The starting design was a 78-residue minibinder modelled with three helices against a DUF2285 domain-containing protein from Sphingopyxis. All structures and binding effects described here are computed estimates that would need confirmation by experiment.

Target sequence: MTVTPPPRPENLDFPDTILPYDRANILTYARVLDVAEGRDIIDGRDWREASIIILGCNPDQDEPAARRCWDAHVARARWIISEGLPLFLAGDGKQCER

Starting binder: GPFTREDARLMRQDLDAYGGKSDAPHSRRAYRHLKAFLDELDELEAEGIELSDEELYEMAADAILKALGPHRPLLAAQ

Predicted structure:
């Protein structure tokens, strides 16, 4: 049935290494990027709607927190496609016995 | 090595919820490549083929690179 998803990094403090959260959220990052760059209106017309739809934020209750969550995910997605993927492909010490 | 069958199941759940509804280029590309990867895993399991952790990782890495690497040319098709 369902499995428990990995938790988001505490305080949205993303490290410079690939997390289990990232592996589970590859599509999420693609969706966030397309909204942030104006290529997707189905997932929201702007960051506010998209943060609700894609990330489950509640900007009506705490807009600054929702904005931080959105900005952090946009920044993370950009890091993933620029630097994170090369680290993942290089096998970043997670392979058998090193 | 750092990609597990649990990661694949979580990825499938995310894809199923999304359903491939967007025409947006990164979302659509990511969905297609990740879905193809997961479908291939299902086919191998149905045939009774067990992938090693290294083989699973290599397949996942290729799929993720294709899904999110907008600057990577498709070397196999060039």
């Amino acid at each position: 049935m369902t499995v428990t998803p990995p938790p988001r990094p505490e305080n949205l403090d993303f490290p410079d290494t690939i997390l289990p959260y990232d592996r589970a959220n590859i599509l999420t990052y693609a969706r966030v990027l397309d909204v942030a760059e104006g290529r997707d209106i189905i997932d929201g017309r702007d960051w506010r709607e998209a943060s609700i739809i894609i990330l489950g934020c509640n900007p009506d209750q705490d807009e600054p927190a929702a904005r931080r969550c959105w900005d952090a995910h946009v920044a993370r997605a950009r890091w993933i496609i620029s630097e994170g993927l090369p680290l993942f492909l290089a096998g970043d010490g997670k392979q058998c016995e090193r | 090595g750092p990609f597990t069958r649990e990661d694949a199941r979580l990825m499938r759940q995310d894809l199923d919820a999304y359903g491939g509804k967007s025409d947006a280029p990164h979302s659509r590309r990511a969905y297609r490549h990740l879905k193809a990867f997961l479908d291939e895993l299902d086919e191998l399991e149905a045939e009774g083929i067990e992938l090693s952790d290294e083989e699973l990782y290599e397949m996942a890495a290729d799929a993720i690179l294709k899904a999110l690497g907008p600057h990577r040319p498709l070397l196999a098709a060039q």

The binder's first helix ran past the target's N-terminal loop, with Asp7 forming a salt bridge to target Arg23. Binder Ser27, in the second helix, hydrogen-bonded to target Asp34. Nonpolar side chains from all three helices covered the target's Ile26, Leu27, Phe88 and Leu89. All mutations were made in the binder.

## Variant 1: L10M, A24I, S27V

Together, L10M, A24I and S27V were predicted to reduce binding sharply. No reliable pose emerged, so the cause remained uncertain, although valine lacks the hydroxyl that binder Ser27 offered target Asp34.

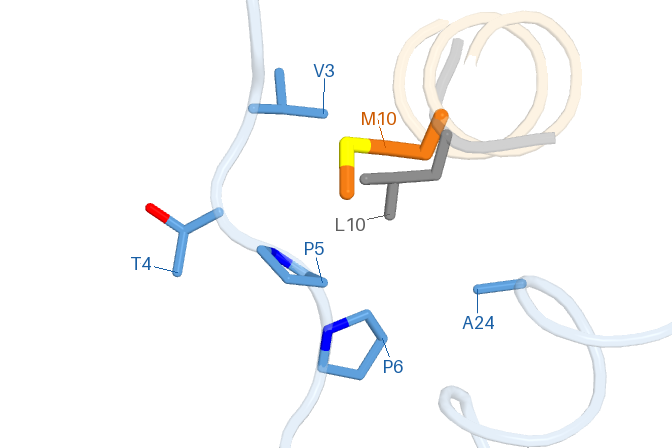
L10M laid onto the earlier pose beside target Val3, Pro5, Pro6 and Ala24, with the old side chain gray, the new one orange and target residues blue. Each close-up shows one of several predicted models, with close polar atoms joined by dashes; a bond that most other predictions lack is treated as absent in the text.

## Variant 2: Q13N, S27M

Q13N with S27M was a predicted regression from the running best, still the starting design. Binder Met27 lost the serine's hydrogen bonds to target Asp34, and the pose shifted. New salt bridges from binder Arg28 to target Asp40 and Asp43 apparently did not compensate.

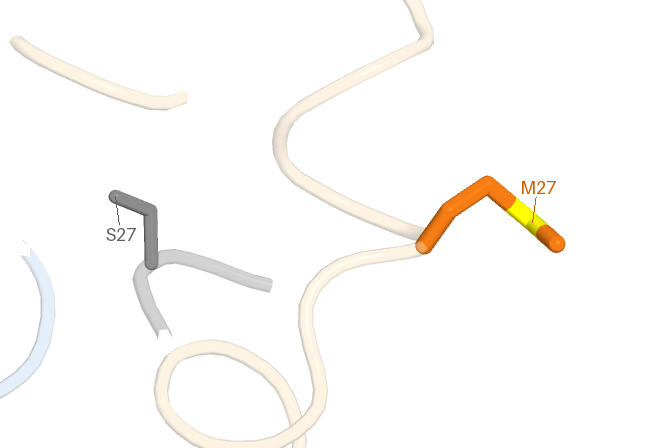
S27M, with the old binder laid onto the new pose and no target residue near enough to draw.

## Variant 3: D14N

Carrying D14N, the binder formed a stronger predicted interaction and became the running best. Asn14 kept the aspartate's hydrogen bond to target Thr28 and added one to target Asn25. An amide can donate as well as accept hydrogen bonds, which probably suited these neutral partners.

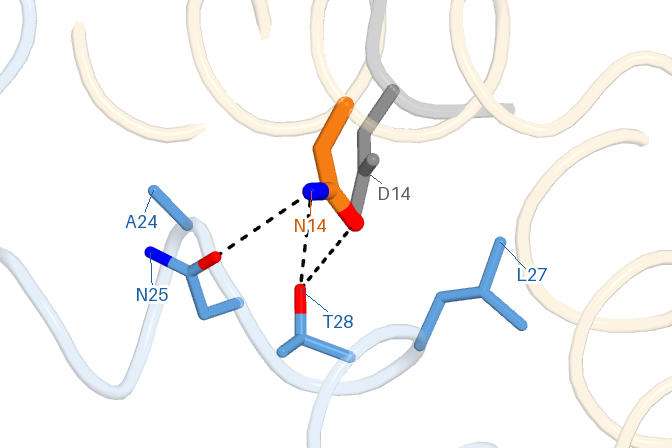
D14N beside target Ala24, Asn25, Leu27 and Thr28.

## Variant 4: A30L, A61L, L74A

The prediction for A30L, A61L and L74A was greatly reduced binding, without a dependable pose. Binder Ala30 had grazed target Leu27 and Ala30, and binder Ala61 target Phe88 and Leu89. Leucines may have crowded these sites, but no mutation was tested separately.

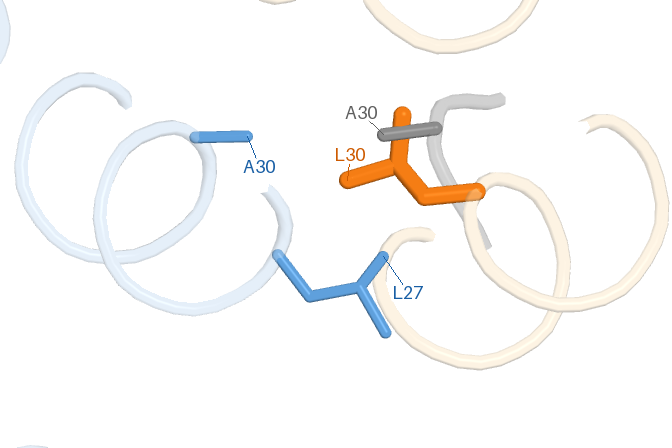
A30L beside target Leu27 and Ala30.

## Variant 5: L68M

L68M marked a computed step back from the running best. The methionine retained the leucine's contacts with target Ile26 and Ala30 and also reached Ile81, so lost contacts were not the explanation. Leucine's branched, less flexible shape may have fitted better.

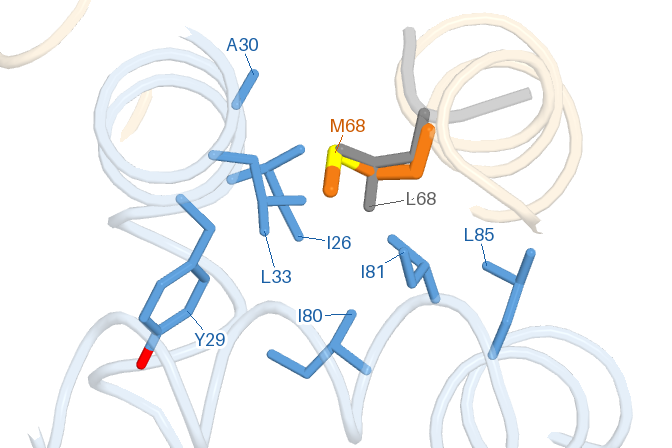
L68M among target Ile26, Ala30, Ile81 and their neighbours.

## Variant 6: H26Y, L65M

With H26Y and L65M, the modelled interaction was weaker than that of the running best. Binder His26 had hydrogen-bonded to target Asp34 and Arg39, whereas Tyr26 lay against target Asp40. Binder Met65 added target Leu85 to its existing Leu89 contact, perhaps too little to offset the lost bonds.

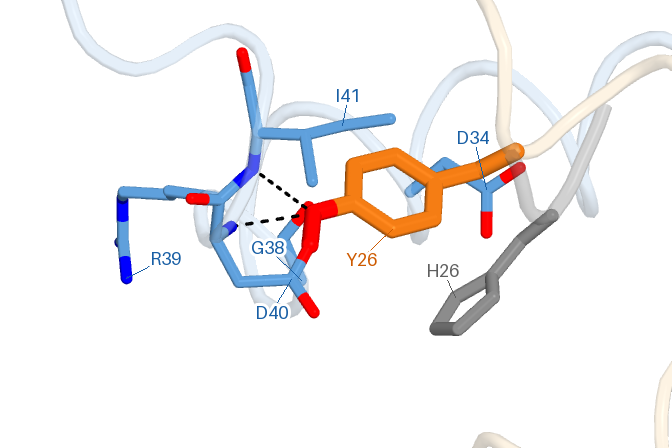
H26Y near target Asp34, Arg39 and Asp40, with the old binder laid onto the new pose.

## Variant 7: S22I, L68V, L74Q

S22I, L68V and L74Q were expected to reduce binding. Binder Ile22 gained contacts with target Leu27 and Arg31, and Gln74 stayed off the interface. The shorter Val68 exchanged target Ile26 and Ala30 for Ile81 and Leu85, possibly leaving the former pair poorly covered.

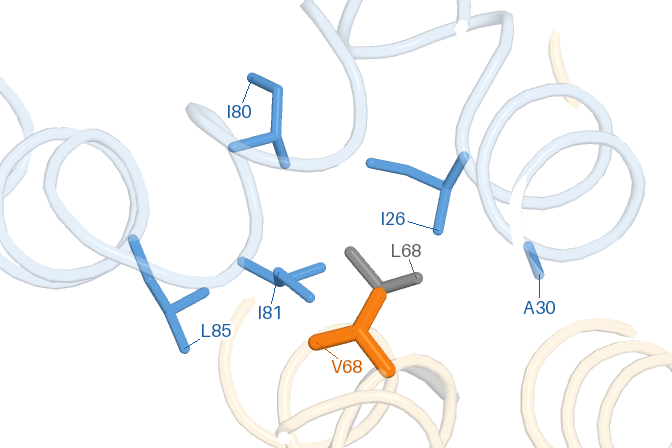
L68V among target Ile26, Ala30, Ile80, Ile81 and Leu85.

## Variant 8: L15Y, S27D, R72I

The combination of L15Y, S27D and R72I was a large predicted regression. Binder Asp27 lost hold of target Asp34, plausibly through repulsion between like charges. Binder Ile72 still met target Ile81 and Leu85 but lacked the arginine's hydrogen bond to the Ile81 backbone. Binder Tyr15 preserved contact with target Leu27.

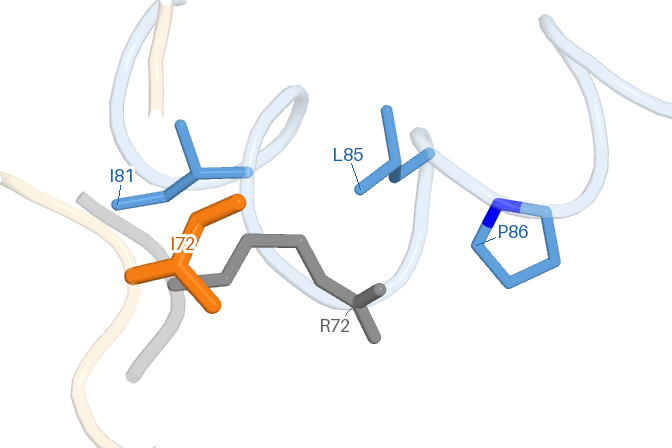
R72I beside target Ile81, Leu85 and Pro86.

## Variant 9: G1S, H26Y

Bearing G1S and H26Y, the binder had a weaker computed interaction than the running best. Its Ser1 only brushed target Arg23. Tyr26 again gave up the histidine's hydrogen bonds, this time settling against target Arg31, Val35, Ile53 and Ile54, which suggested a poorly anchored ring.

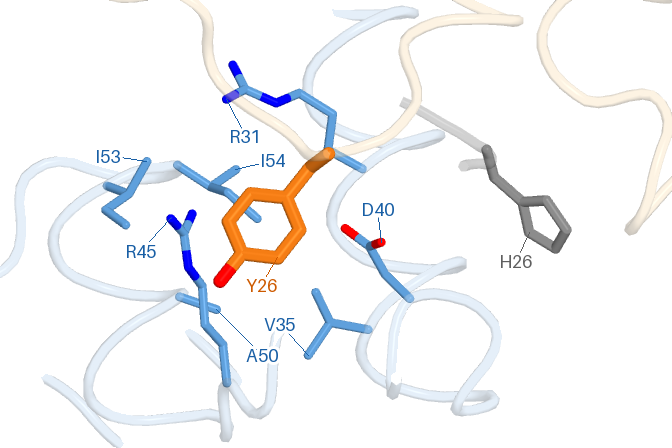
H26Y near target Arg31, Val35, Ile53 and Ile54, with the old binder laid onto the new pose.

## Variant 10: D23N, P25D, A30G

D23N, P25D and A30G were predicted to reduce binding substantially. The new side chains made little contact, and binder His26 lost its hydrogen bond to target Arg39. Replacing a proline at the start of the second helix and introducing glycine within it may have loosened this region.

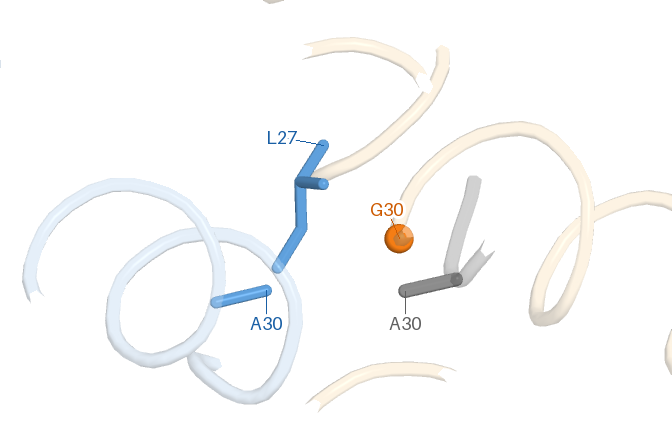
A30G beside target Leu27 and Ala30.

## Variant 11: D7E

D7E fell far behind the running best in predicted binding. Binder Glu7 kept the salt bridge to target Arg23 and also touched Pro20, so the contacts did not explain the decline. The extra methylene may have made the pairing geometry less favourable.

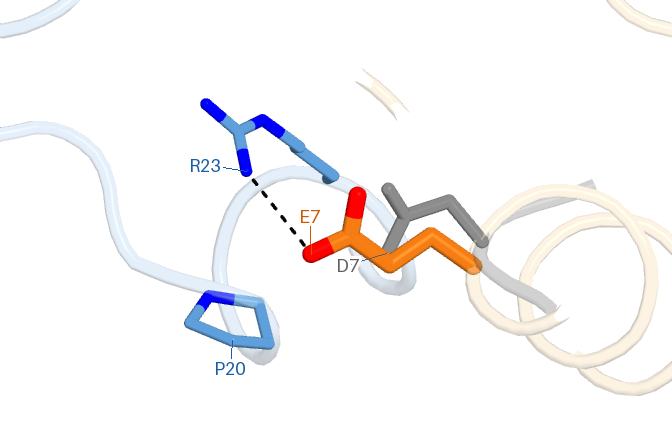
D7E beside target Pro20 and Arg23.

## Variant 12: L10I, Y18L

With L10I and Y18L, the modelled interaction was much weaker than that of the running best. Binder Ile10 left target Val3 and Pro6 for Ala24, while Leu18 scarcely reached target Leu27 and Arg31, which the tyrosine ring had covered. Either loss could have contributed.

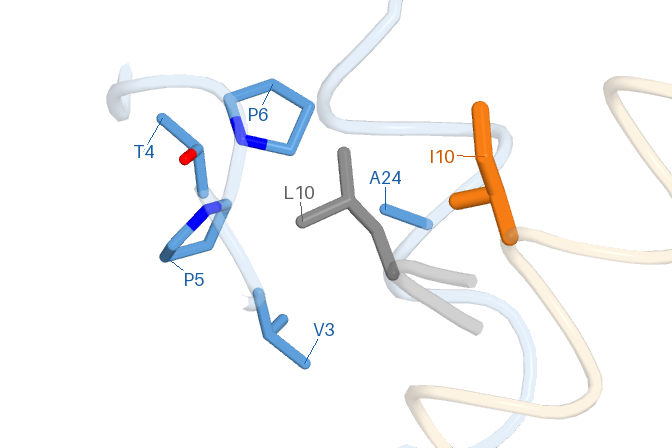
L10I near target Val3, Pro5, Pro6 and Ala24.

## Variant 13: G1S, H26Y, S27T

G1S, H26Y and S27T were predicted to enhance binding and were carried forward in the new running best. Binder Thr27 kept the hydrogen bonds to target Asp34 and added one to the backbone of target Ala30. Binder Tyr26 rested against target Arg39, its backbone bonded to Asp34, while Ser1 made no lasting contact.

Only S27T distinguished this design from variant 9, so threonine made the difference in this background. It retains serine's hydroxyl, and its added methyl may have steadied the region.

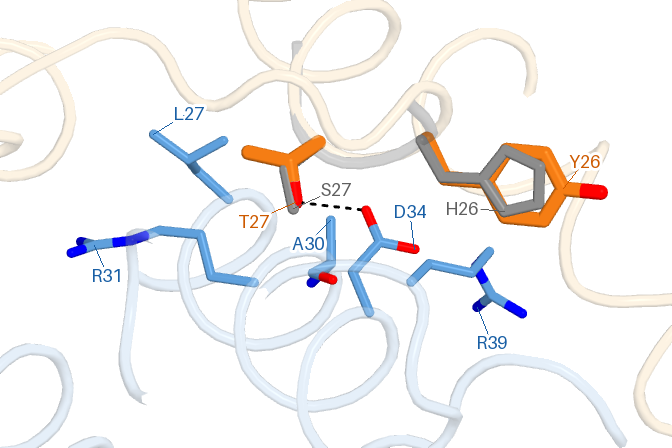
S27T and H26Y beside target Ala30, Arg31, Asp34 and Arg39.

## Variant 14: R9T, L10A

R9T with L10A was a computed improvement on the running best and replaced it. Binder Thr9 sat against target Val3, which the arginine had only skimmed, while Ala10 released Val3 but kept Pro6. Smaller side chains may have accommodated this target loop better, though their separate effects were unknown. The bond from binder Thr27 to target Ala30 disappeared, suggesting that it was dispensable.

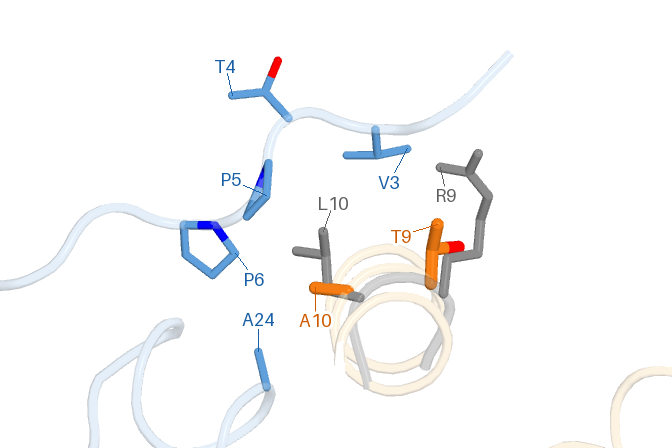
L10A and R9T beside target Val3, Thr4, Pro5 and Pro6.

## Variant 15: Q13S, A24L, L68E

Carrying Q13S, A24L and L68E, the binder formed a weaker predicted interaction than the running best. Its Ser13 lost the glutamine's hydrogen bond to the target Val3 backbone, while Leu24 kept the alanine's partners. Binder Glu68 abandoned target Ile26 and Ala30 for Leu85, probably because a charge suited that nonpolar patch poorly.

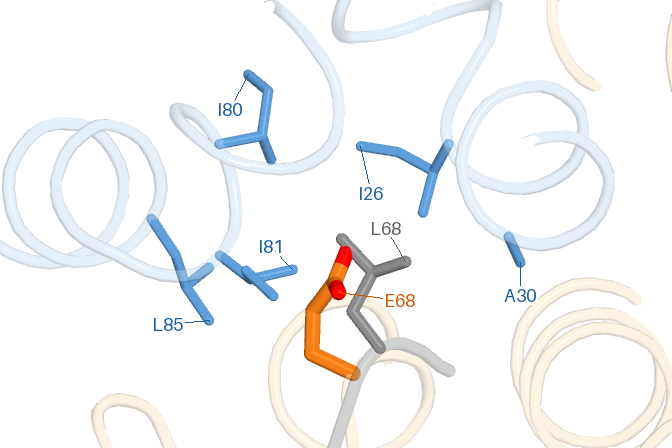
L68E among target Ile26, Ala30, Ile80, Ile81 and Leu85.

## Variant 16: Q13L, Y31F, A61N

Q13L, Y31F and A61N were expected to reduce binding. Binder Leu13 touched target Pro5 but, lacking an amide, could not keep the hydrogen bond to Val3, a possible cause. Binder Phe31 still met target Leu27, and binder Asn61 lay against target Leu89.

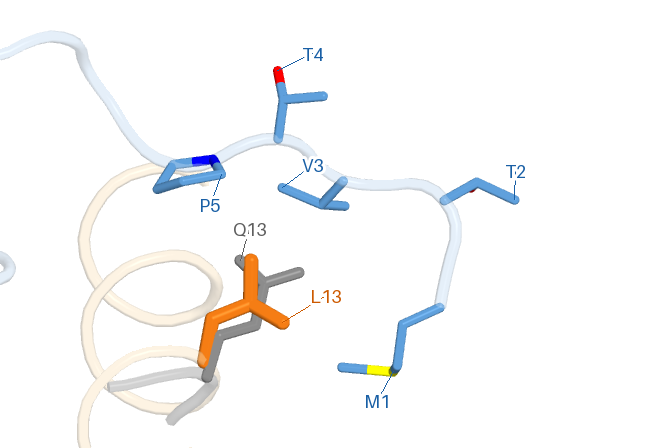
Q13L beside target Val3, Thr4 and Pro5.

## What the predictions favoured

Variant 14 was the overall best, with a confidently modelled interface and far better predicted binding than the start. It carried G1S, R9T, L10A, D14N, H26Y and S27T.

Final binder: SPFTREDATAMRQNLDAYGGKSDAPYTRRAYRHLKAFLDELDELEAEGIELSDEELYEMAADAILKALGPHRPLLAAQ

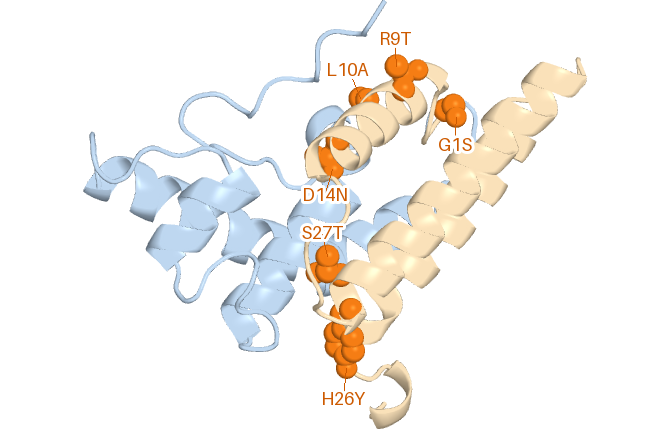
The final complex, with the target pale blue, the binder pale orange and side chains that differ from the start as orange spheres.

The predictions favoured precisely sized polar groups in the binder: aspartate at position 7 for target Arg23, asparagine at 14 for Asn25 and Thr28, and a small hydroxyl side chain at 27 for Asp34. Tyrosine at 26 featured in a gain only alongside Thr27. Against the target's N-terminal loop, the best design paired small residues at 9 and 10 with a hydrogen-bonding Gln13.

The nonpolar interface rested on binder Leu15, Tyr18, Tyr31 and Leu34 around target Leu27, and Tyr57, Ile64, Leu65 and Leu68 across target Ile26, Ala30, Phe88 and Leu89. The predictions argued most directly against glutamate at binder position 7 and methionine at 68. Combined mutations also cautioned against removing the hydroxyl at 27, shortening Tyr18, or replacing Gln13 or Ala30.